# Nanobody variants against a Streptomyces NUDIX hydrolase

Target, a NUDIX hydrolase from Streptomyces: MAAAVVLNDRDEVLLMWRHRFATDTWNWEIPSGIVEDGESLTAAAREVLEETGYQVKAAALRPLAYNQLIGGMCNAEHTVFLARDAVRIAEPTDTHEADRIGWFPLDGVQQMIDDRQIVAGVAVTGLLQLLARH

Starting nanobody (both chains numbered sequentially): QVQLVESGGGLVQAGGSLRLSCAASGFTGEIIEYWWYRQAPGKEREWVAAIDSDDGYTWYADSVKGRFTISRDNAKNTVYLQMNSLKPEDTAVYYCNVYELGEEDRVEMYWGQGTQVTVSA

Here is the predicted structure of the unmutated complex.
């Protein structure tokens, strides 16, 4: 799985209001998708565009976090990139996974995690890593 | 300026009911979500229920599922929490939390001042 934390020059992050059918829950998440073929960079940039309508340059993505969800139990790996300079170029084309998108102040993200408005492991991991380094 | 006014708290006996309201005003953008949270003395704030402003889809914490009902009236920019079968462990300050979607896809988050709910044995 590849994902992106998209950060703008106002210190806001791009989040999606997303439903998780396995738990029947909604939360704010970062753009993410399955890497079937090719590089995780290309997959992350594609998912950002398809899910949010914002374009990021795959070559400009930087590694932010990597985790193995259940080491020794399954082969679930998450690669999270940091993306900057996103430009809105379209309406989202993949809307069945997300209801809304928005730019959230980075200084409010810790509270959103504490209040369980952000609960997906890839989102929590990537956003906390950004907060630690920012 | 954005204002959130909670009301409907009070003292009630276990097994009783209360209805909380939170009226939102001063928004220039679109309200997209309403949340209720609560905080008991000495405990962390916890979410209770949420509702999507557009389609009315609702979420509940396991501890309140089946007893509490969240609803909204978009014409009044108001969210409600109907609390039935109240238990002493429901004693807390209840807060509303509102998300506003503004220009350039910017989201702002606002909190009310809270209303006290006390459930006696």
């Amino acid at each position: 799985m590849a994902a992106a934390v998209v950060l703008n020059d106002r210190d806001e992050v791009l989040l999606m209001w997303r439903h998780r059918f396995a738990t029947d829950t909604w939360n704010w998440e970062i753009p993410s998708g399955i890497v079937e073929d090719g590089e995780s960079l290309t997959a992350a940039a594609r998912e950002v565009l398809e899910e949010t309508g914002y374009q990021v340059k795959a070559a400009a993505l930087r590694p932010l976090a990597y985790n193995q969800l259940i080491g020794g139990m399954c082969n679930a790996e998450h690669t999270v990139f940091l993306a900057r300079d996103a430009v809105r170029i379209a309406e989202p084309t993949d809307t069945h996974e997300a209801d809304r998108i928005g730019w959230f102040p980075l200084d409010g993200v810790q509270q959103m995690i504490d209040d369980r408005q952000i609960v997906a492991g890839v989102a929590v991991t990537g956003l906390l890593q950004l907060l630690a380094r920012h | 300026q954005v204002q959130l006014v909670e009301s409907g708290g009070g003292l009630v006996q276990a097994g009783g009911s209360l209805r909380l309201s939170c009226a939102a005003s001063g928004f220039t953008g679109e309200i997209i979500e309403y949340w209720w949270y609560r905080q008991a003395p000495g405990k962390e704030r916890e979410w209770v229920a949420a509702i999507d402003s557009d389609d009315g889809y609702t979420w509940y914490a396991d501890s309140v599922k089946g007893r509490f009902t969240i609803s909204r009236d978009n014409a009044k920019n108001t969210v409600y929490l109907q609390m039935n079968s109240l238990k002493p462990e429901d004693t807390a300050v209840y807060y509303c939390n509102v998300y506003e979607l503004g220009e350039e896809d910017r989201v702002e988050m606002y909190w009310g001042q809270g209303t006290q709910v006390t459930v006696s044995a």

Every structure and outcome described here was predicted, and none came from a measurement.

## 1. Glycine at 104

The first variant had glycine in place of Glu104, a CDR3 residue that formed a salt bridge with the target's Arg10. It was predicted to bind worse than the starting design, which remained the incumbent. Its placement was uncertain, but losing the charge pair was a plausible cause.

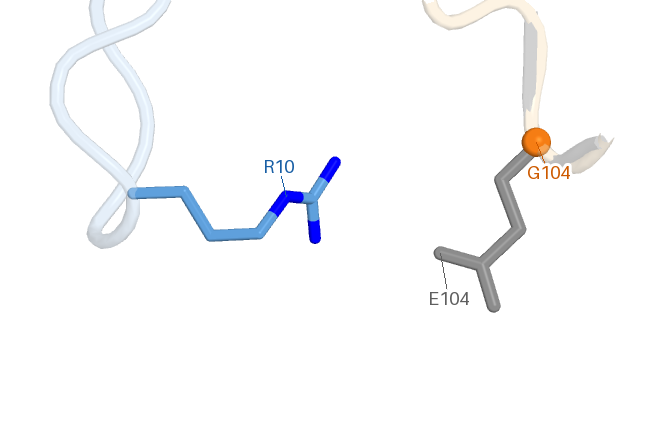
Glycine (orange) in place of binder Glu104 (gray), with target Arg10 (blue). Here and below, any dashes link polar atoms that lie close in one sampled model; only those that persist from model to model count as bonds in the text.

## 2. Serine at 57, proline at 107

Serine went in place of Tyr57 in CDR2, and proline in place of Val107 in CDR3. The tyrosine had rested on target Trp26, while the valine lay against target Gly102 and Phe104 and shared a backbone hydrogen bond with target Trp103. Predicted binding was far worse, and no reliable pose emerged. Proline lacks a backbone NH and may have disrupted that pairing, although the lost aromatic ring could also have mattered.

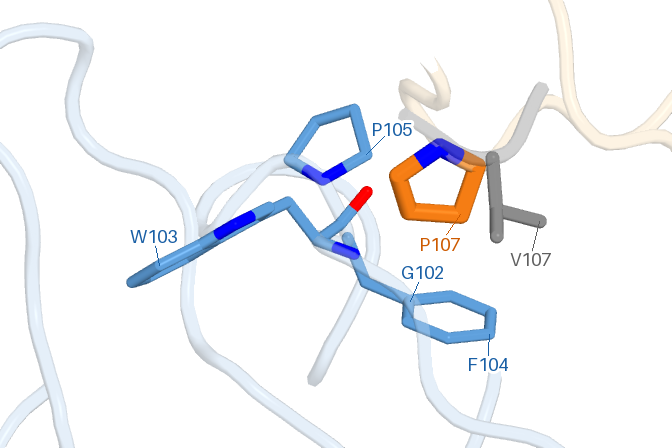
Proline in place of binder Val107, overlaid on the incumbent's pose, with target Gly102, Trp103, Phe104 and Pro105.

## 3. Arginine at 101, leucine at 106

CDR3 received arginine in place of Leu101, which had grazed target Ile101, and leucine in place of Arg106, which had paired with target Glu12 while lying against the like-charged target Arg10. This variant was predicted to bind worse. Its contacts could not be assigned, and the likely cost of the lost salt bridge could not be separated from the other substitution.

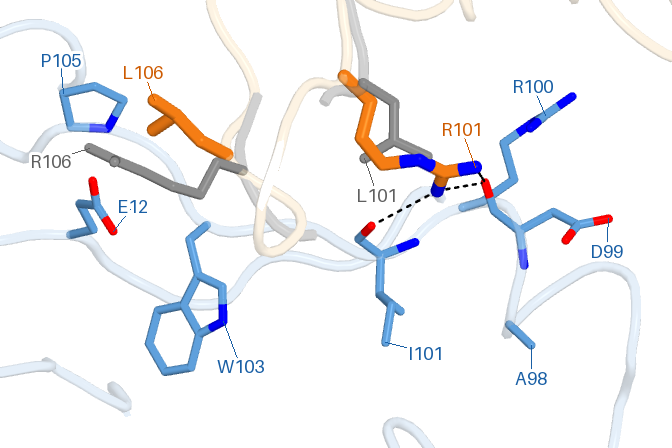
Arginine and leucine in place of binder Leu101 and Arg106, with target residues including Glu12, Ile101 and Trp103.

## 4. Glycine at 105

Glycine was put in place of Asp105 in CDR3. On the target, the aspartate had a hydrogen bond to Tyr54, a salt bridge to Arg88 and a backbone pairing with Trp103. The prediction was for worse binding. The pose was unresolved, but glycine could supply neither side-chain interaction and may also have loosened the loop.

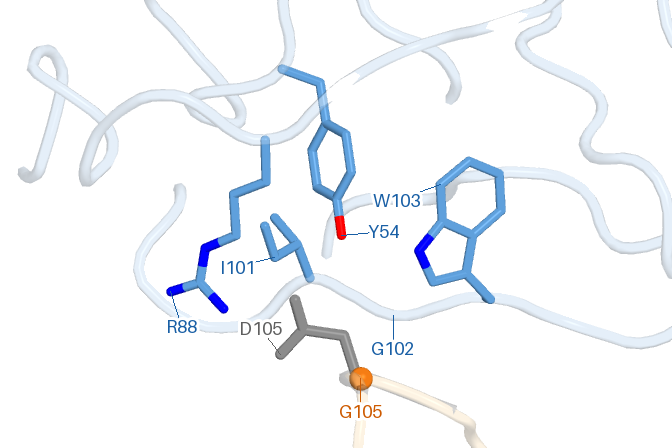
Glycine in place of binder Asp105, with target Tyr54, Arg88 and Trp103.

## 5. Valine at 32, phenylalanine at 59

This variant combined valine in place of Ile32 in CDR1 with phenylalanine in place of Trp59 in CDR2. The isoleucine had touched target Trp28 and Arg100, and the tryptophan had met target Trp17. It was predicted to bind worse and could not be placed reliably. Either smaller side chain might have covered this aromatic surface less fully.

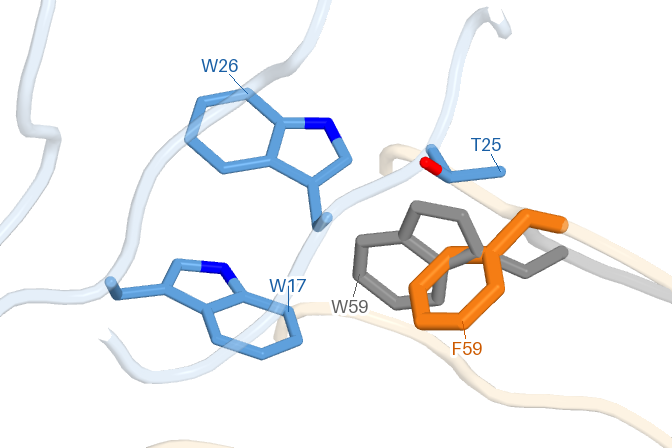
Phenylalanine in place of binder Trp59, with target Trp17, Thr25 and Trp26.

## 6. Lysine at 106

Lysine stood in place of Arg106, which had contacted the target's Glu12 and Arg10. Modelled binding was worse, with no dependable geometry. Since the positive charge was retained, arginine's reach or its flat guanidinium group, which can stack on another arginine, probably mattered.

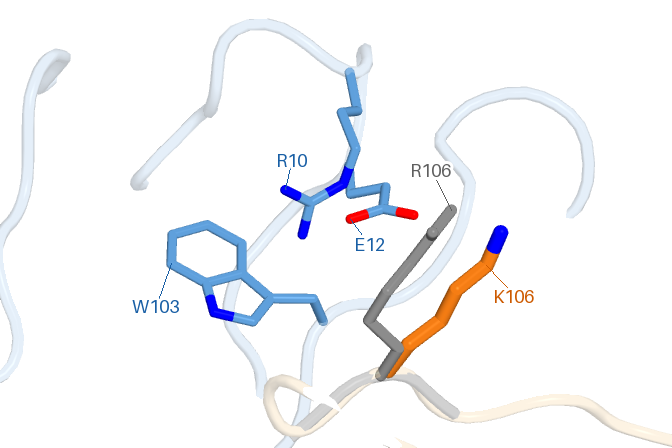
Lysine in place of binder Arg106, with target Arg10, Glu12 and Trp103.

## 7. Serine at 54

CDR2 took serine in place of Asp54, a salt-bridge partner of target Arg100. The variant was predicted to bind about as well as the incumbent and was not carried forward. Serine hydrogen-bonded to the same arginine, which may have compensated for the missing charge.

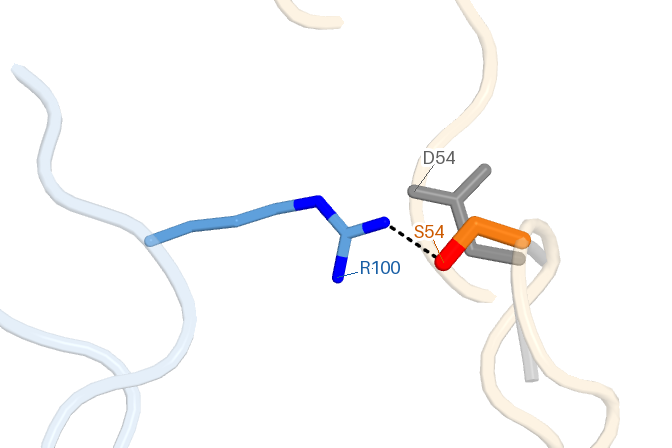
Serine in place of binder Asp54, with target Arg100.

## 8. Tyrosine at 106, arginine at 107

Tyrosine in place of Arg106 came with arginine in place of Val107. The original pair had engaged target Arg10 and Glu12 and the target strand from Gly102 to Phe104. The result was predicted to bind far worse. No trustworthy pose was available, so the lost salt bridge and a long, charged side chain at a nonpolar site both remained possible causes.

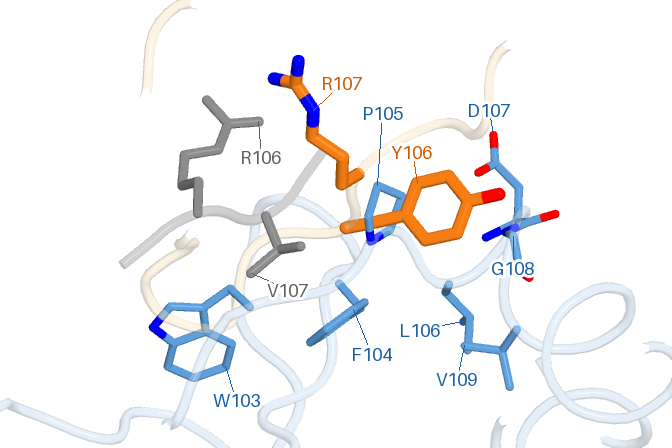
Tyrosine and arginine in place of binder Arg106 and Val107, overlaid on the incumbent's pose, with target Trp103 through Val109.

## 9. Glutamine at 33

Glutamine was introduced in place of Glu33, a CDR1 residue lying against target Trp28. This variant was predicted to bind far better and became the incumbent. Glutamine kept the packing and added a hydrogen bond to that tryptophan. A neutral amide is easier to withdraw from water than a carboxylate, which likely suited the aromatic surroundings.

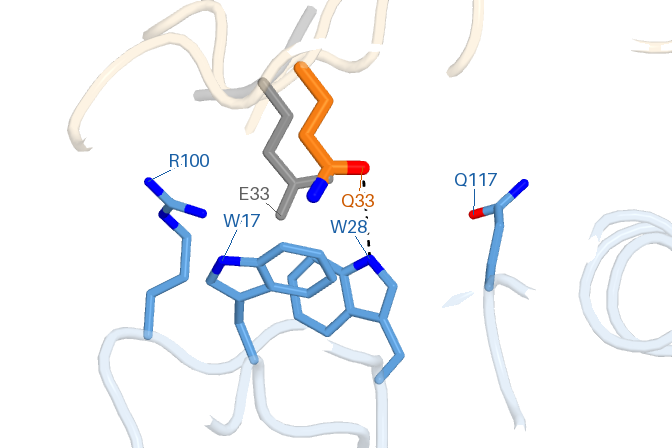
Glutamine in place of binder Glu33, with target Trp17, Trp28, Arg100 and Gln117.

## 10. Glycine at 104, alongside Gln33

Glycine in place of Glu104 was tried on the new incumbent, where the glutamate still paired with target Arg10. Binding was predicted to be worse. The glycine only brushed target Tyr54 and Trp103, so the absent salt bridge or added loop flexibility could explain both tests of this substitution.

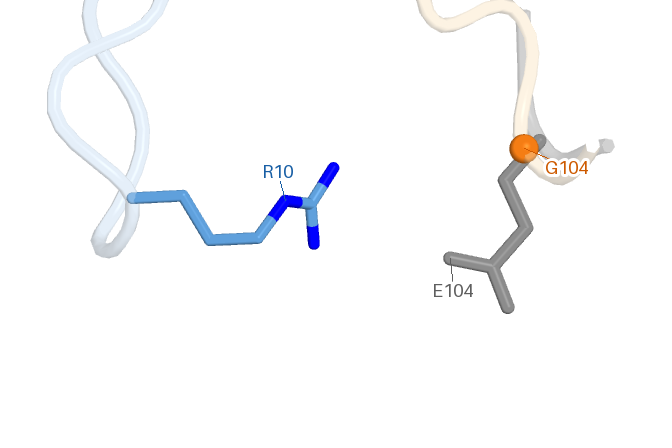
Glycine in place of binder Glu104, with target Arg10.

## 11. Glutamate at 52, serine at 105

The substitutions were glutamate in place of Asp52 and serine in place of Asp105. In CDR2, Asp52 had packed against and hydrogen-bonded to target Trp17 and paired with target Arg100, near the like-charged target Asp99. Binder Asp105 had held the target's Tyr54, Arg88 and Trp103.

The variant was predicted to bind far worse. Glu52 kept only the salt bridge, Ser105 kept only the backbone bond, and binder Val107 lost its packing against target Trp103. Losses in either loop could have been responsible.

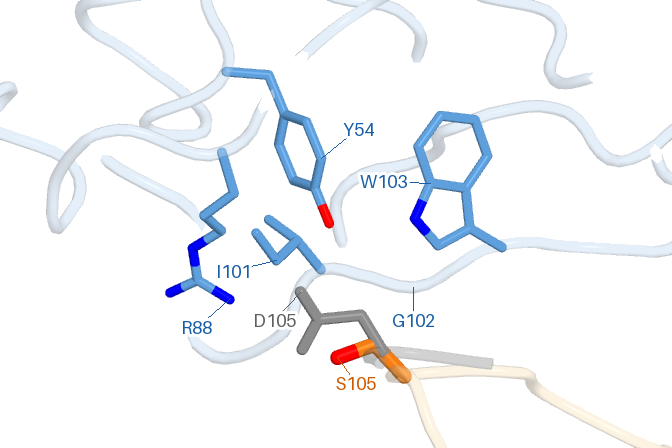
Serine in place of binder Asp105, with target Tyr54, Arg88 and Trp103.

## 12. Proline at 106

Proline went in place of Arg106, the partner of target Glu12 and neighbour of target Arg10. Far worse binding was predicted, and the complex had no settled arrangement. Besides removing the charge, proline may have distorted the backbone between binder Asp105 and Val107, both of which had paired with target Trp103.

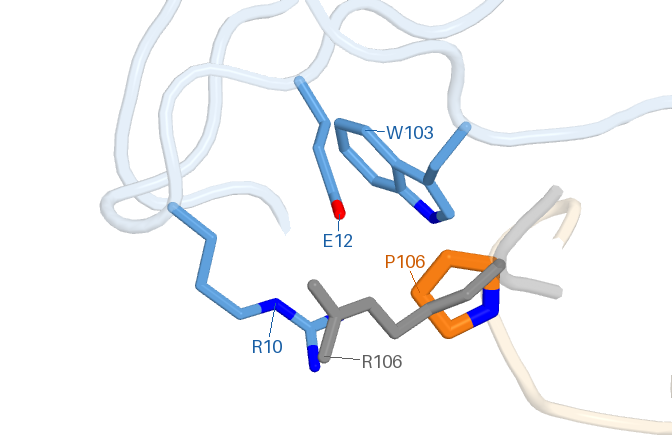
Proline in place of binder Arg106, with target Arg10, Glu12 and Trp103.

## 13. Asparagine at 33, glutamine at 109

Asparagine in place of Gln33 was combined with glutamine in place of Met109. Gln33 had touched and hydrogen-bonded to target Trp28, while Met109 in CDR3 scarcely reached target Pro105. The variant was predicted to bind better, and both substitutions passed into the incumbent.

Asn33 now lay against target Trp17, and Gln109 hydrogen-bonded to Gln111 on a target helix. Binder Ile32 and Trp35 also gained contact with target Trp17, and binder Tyr37 bonded to the backbone of target Asp115. Closer packing around the shorter amide, the new polar contacts, or both may have helped.

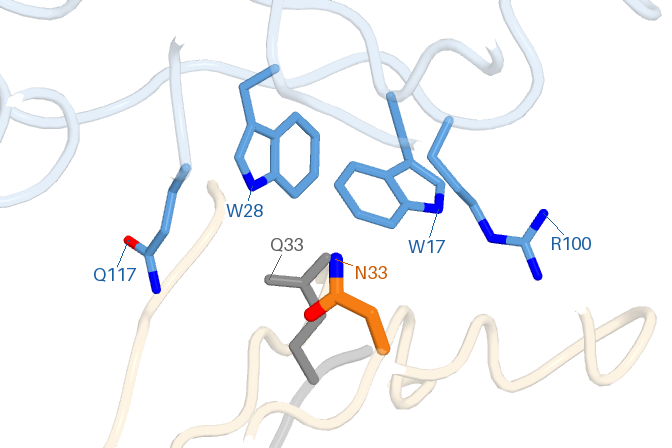
Asparagine in place of binder Gln33, with target Trp17, Trp28, Arg100 and Gln117.

## 14. Isoleucine at 30, arginine at 101

This variant carried isoleucine in place of Glu30 and arginine in place of Leu101. The CDR1 glutamate had formed a salt bridge with target Arg100, and the leucine had skimmed target Arg100 and Ile101. It was predicted to bind worse.

Both new side chains touched target Asp99. Binder Arg101 bonded to the backbone of target Ala98 and Ile101 but approached target Arg88. Binder Asp54 and Asp55 gained contacts with target His96 and Arg100, respectively, while binder Ile32 and Asp52 lost some packing. Charge repulsion or the lost Glu30 pairing may have outweighed the additions.

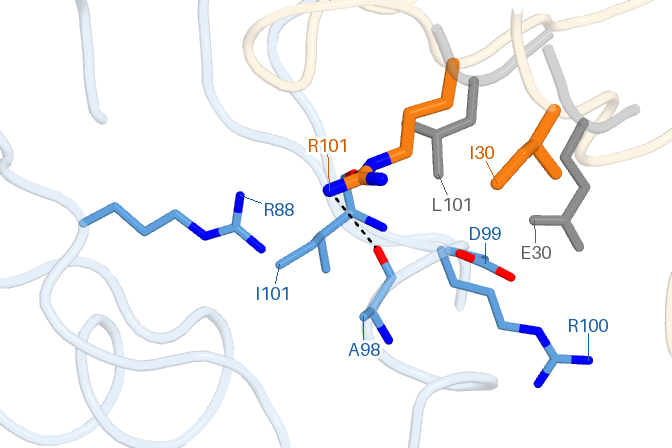
Isoleucine and arginine in place of binder Glu30 and Leu101, with target Arg88 and Ala98 through Ile101.

## 15. Glutamine at 30, asparagine at 54

Glutamine went in place of Glu30, the partner of target Arg100, and asparagine in place of Asp54, which by now sat near the like-charged target Asp99. Computed binding was worse. Gln30 made no lasting contact, Asn54 hardly reached target Arg100, and binder Asp52 and Tyr57 lost packing against target Trp26 and His19, respectively. Losing the salt bridge perhaps cost more than relieving the repulsion gained, though neither substitution was tested alone.

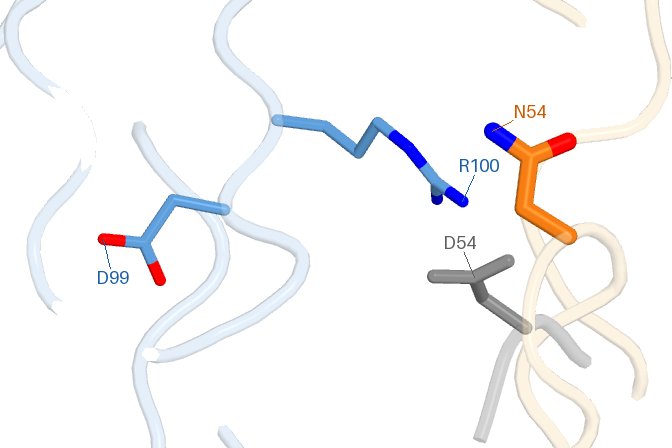
Asparagine in place of binder Asp54, with target Asp99 and Arg100.

## 16. Valine at 105

Valine was set in place of Asp105, whose carboxylate had engaged target Tyr54 and Arg88. The variant was predicted to bind far worse. Only the backbone bond to target Trp103 survived at this position, and binder Ile32, Trp35 and Asp52 lost contacts elsewhere. A branched, nonpolar side chain probably left the polar partners unsatisfied and shifted the binder's seating.

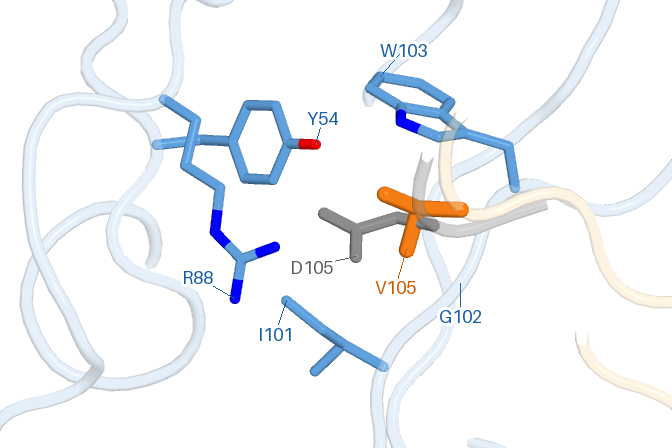
Valine in place of binder Asp105, with target Tyr54, Arg88 and Trp103.

## 17. Glutamate at 105

Glutamate in place of Asp105 lengthened the residue that contacted target Tyr54, Arg88 and Trp103. Predicted binding was essentially unchanged, and the incumbent stayed. Glutamate reproduced the aspartate's interactions, suggesting that the carboxylate mattered more than side-chain length.

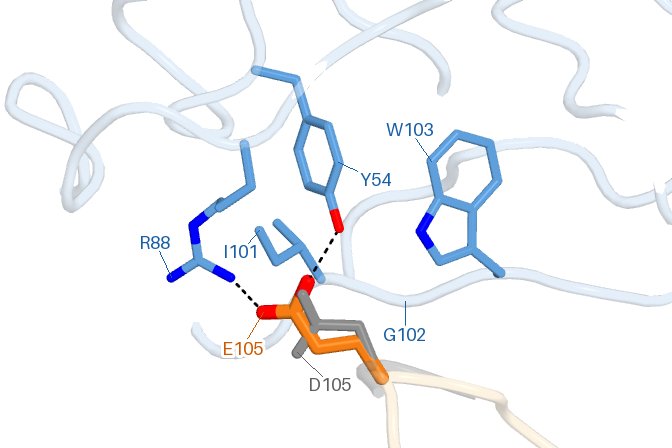
Glutamate in place of binder Asp105, with target Tyr54, Arg88 and Trp103.

## The resulting design and the target's preferences

The best design overall: QVQLVESGGGLVQAGGSLRLSCAASGFTGEIINYWWYRQAPGKEREWVAAIDSDDGYTWYADSVKGRFTISRDNAKNTVYLQMNSLKPEDTAVYYCNVYELGEEDRVEQYWGQGTQVTVSA

It carried asparagine in place of Glu33 and glutamine in place of Met109. It was predicted to bind far better than the start, with moderate confidence in the modelled interface.

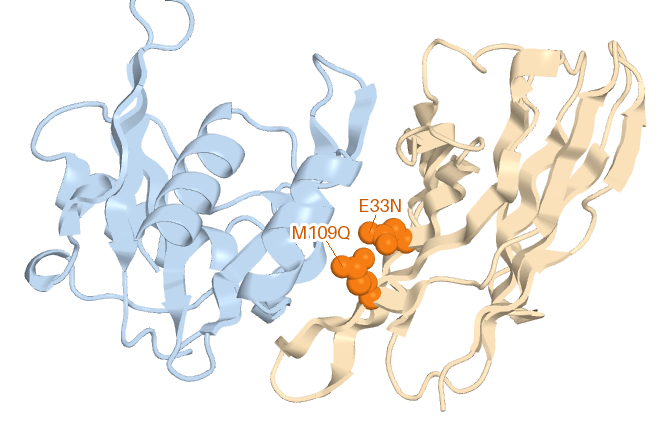
The whole final complex, with the target pale blue, the binder pale orange and the substituted Asn33 and Gln109 side chains as orange spheres.

The predictions favored a CDR3 that paired its backbone with the target strand at Trp103. That loop did best with a carboxylate at 105 for target Tyr54 and Arg88, and arginine at 106 for target Glu12. Binder Val107 supplied compact nonpolar packing, though it was never changed alone. Glutamate was preferred to glycine at binder position 104, although its salt bridge was not among the final contacts.

Near target Trp17 and Trp28, the clearest predicted gain came from a neutral amide replacing the acid at binder position 33. Binder Ile32, Trp35, Tyr57, Trp59 and Tyr99 covered the target's tryptophans, while framework Tyr37, Arg45 and Trp111 met target Asp115. Support for binder Glu30 opposite target Arg100, and binder Gln109 opposite target Gln111, came only from paired substitutions.

The predictions disfavored glycine or proline where tried in the binder's 104–107 stretch, uncharged residues at 105, and even lysine at 106. Both variants with arginine at binder position 101 also fared worse, though each carried another substitution.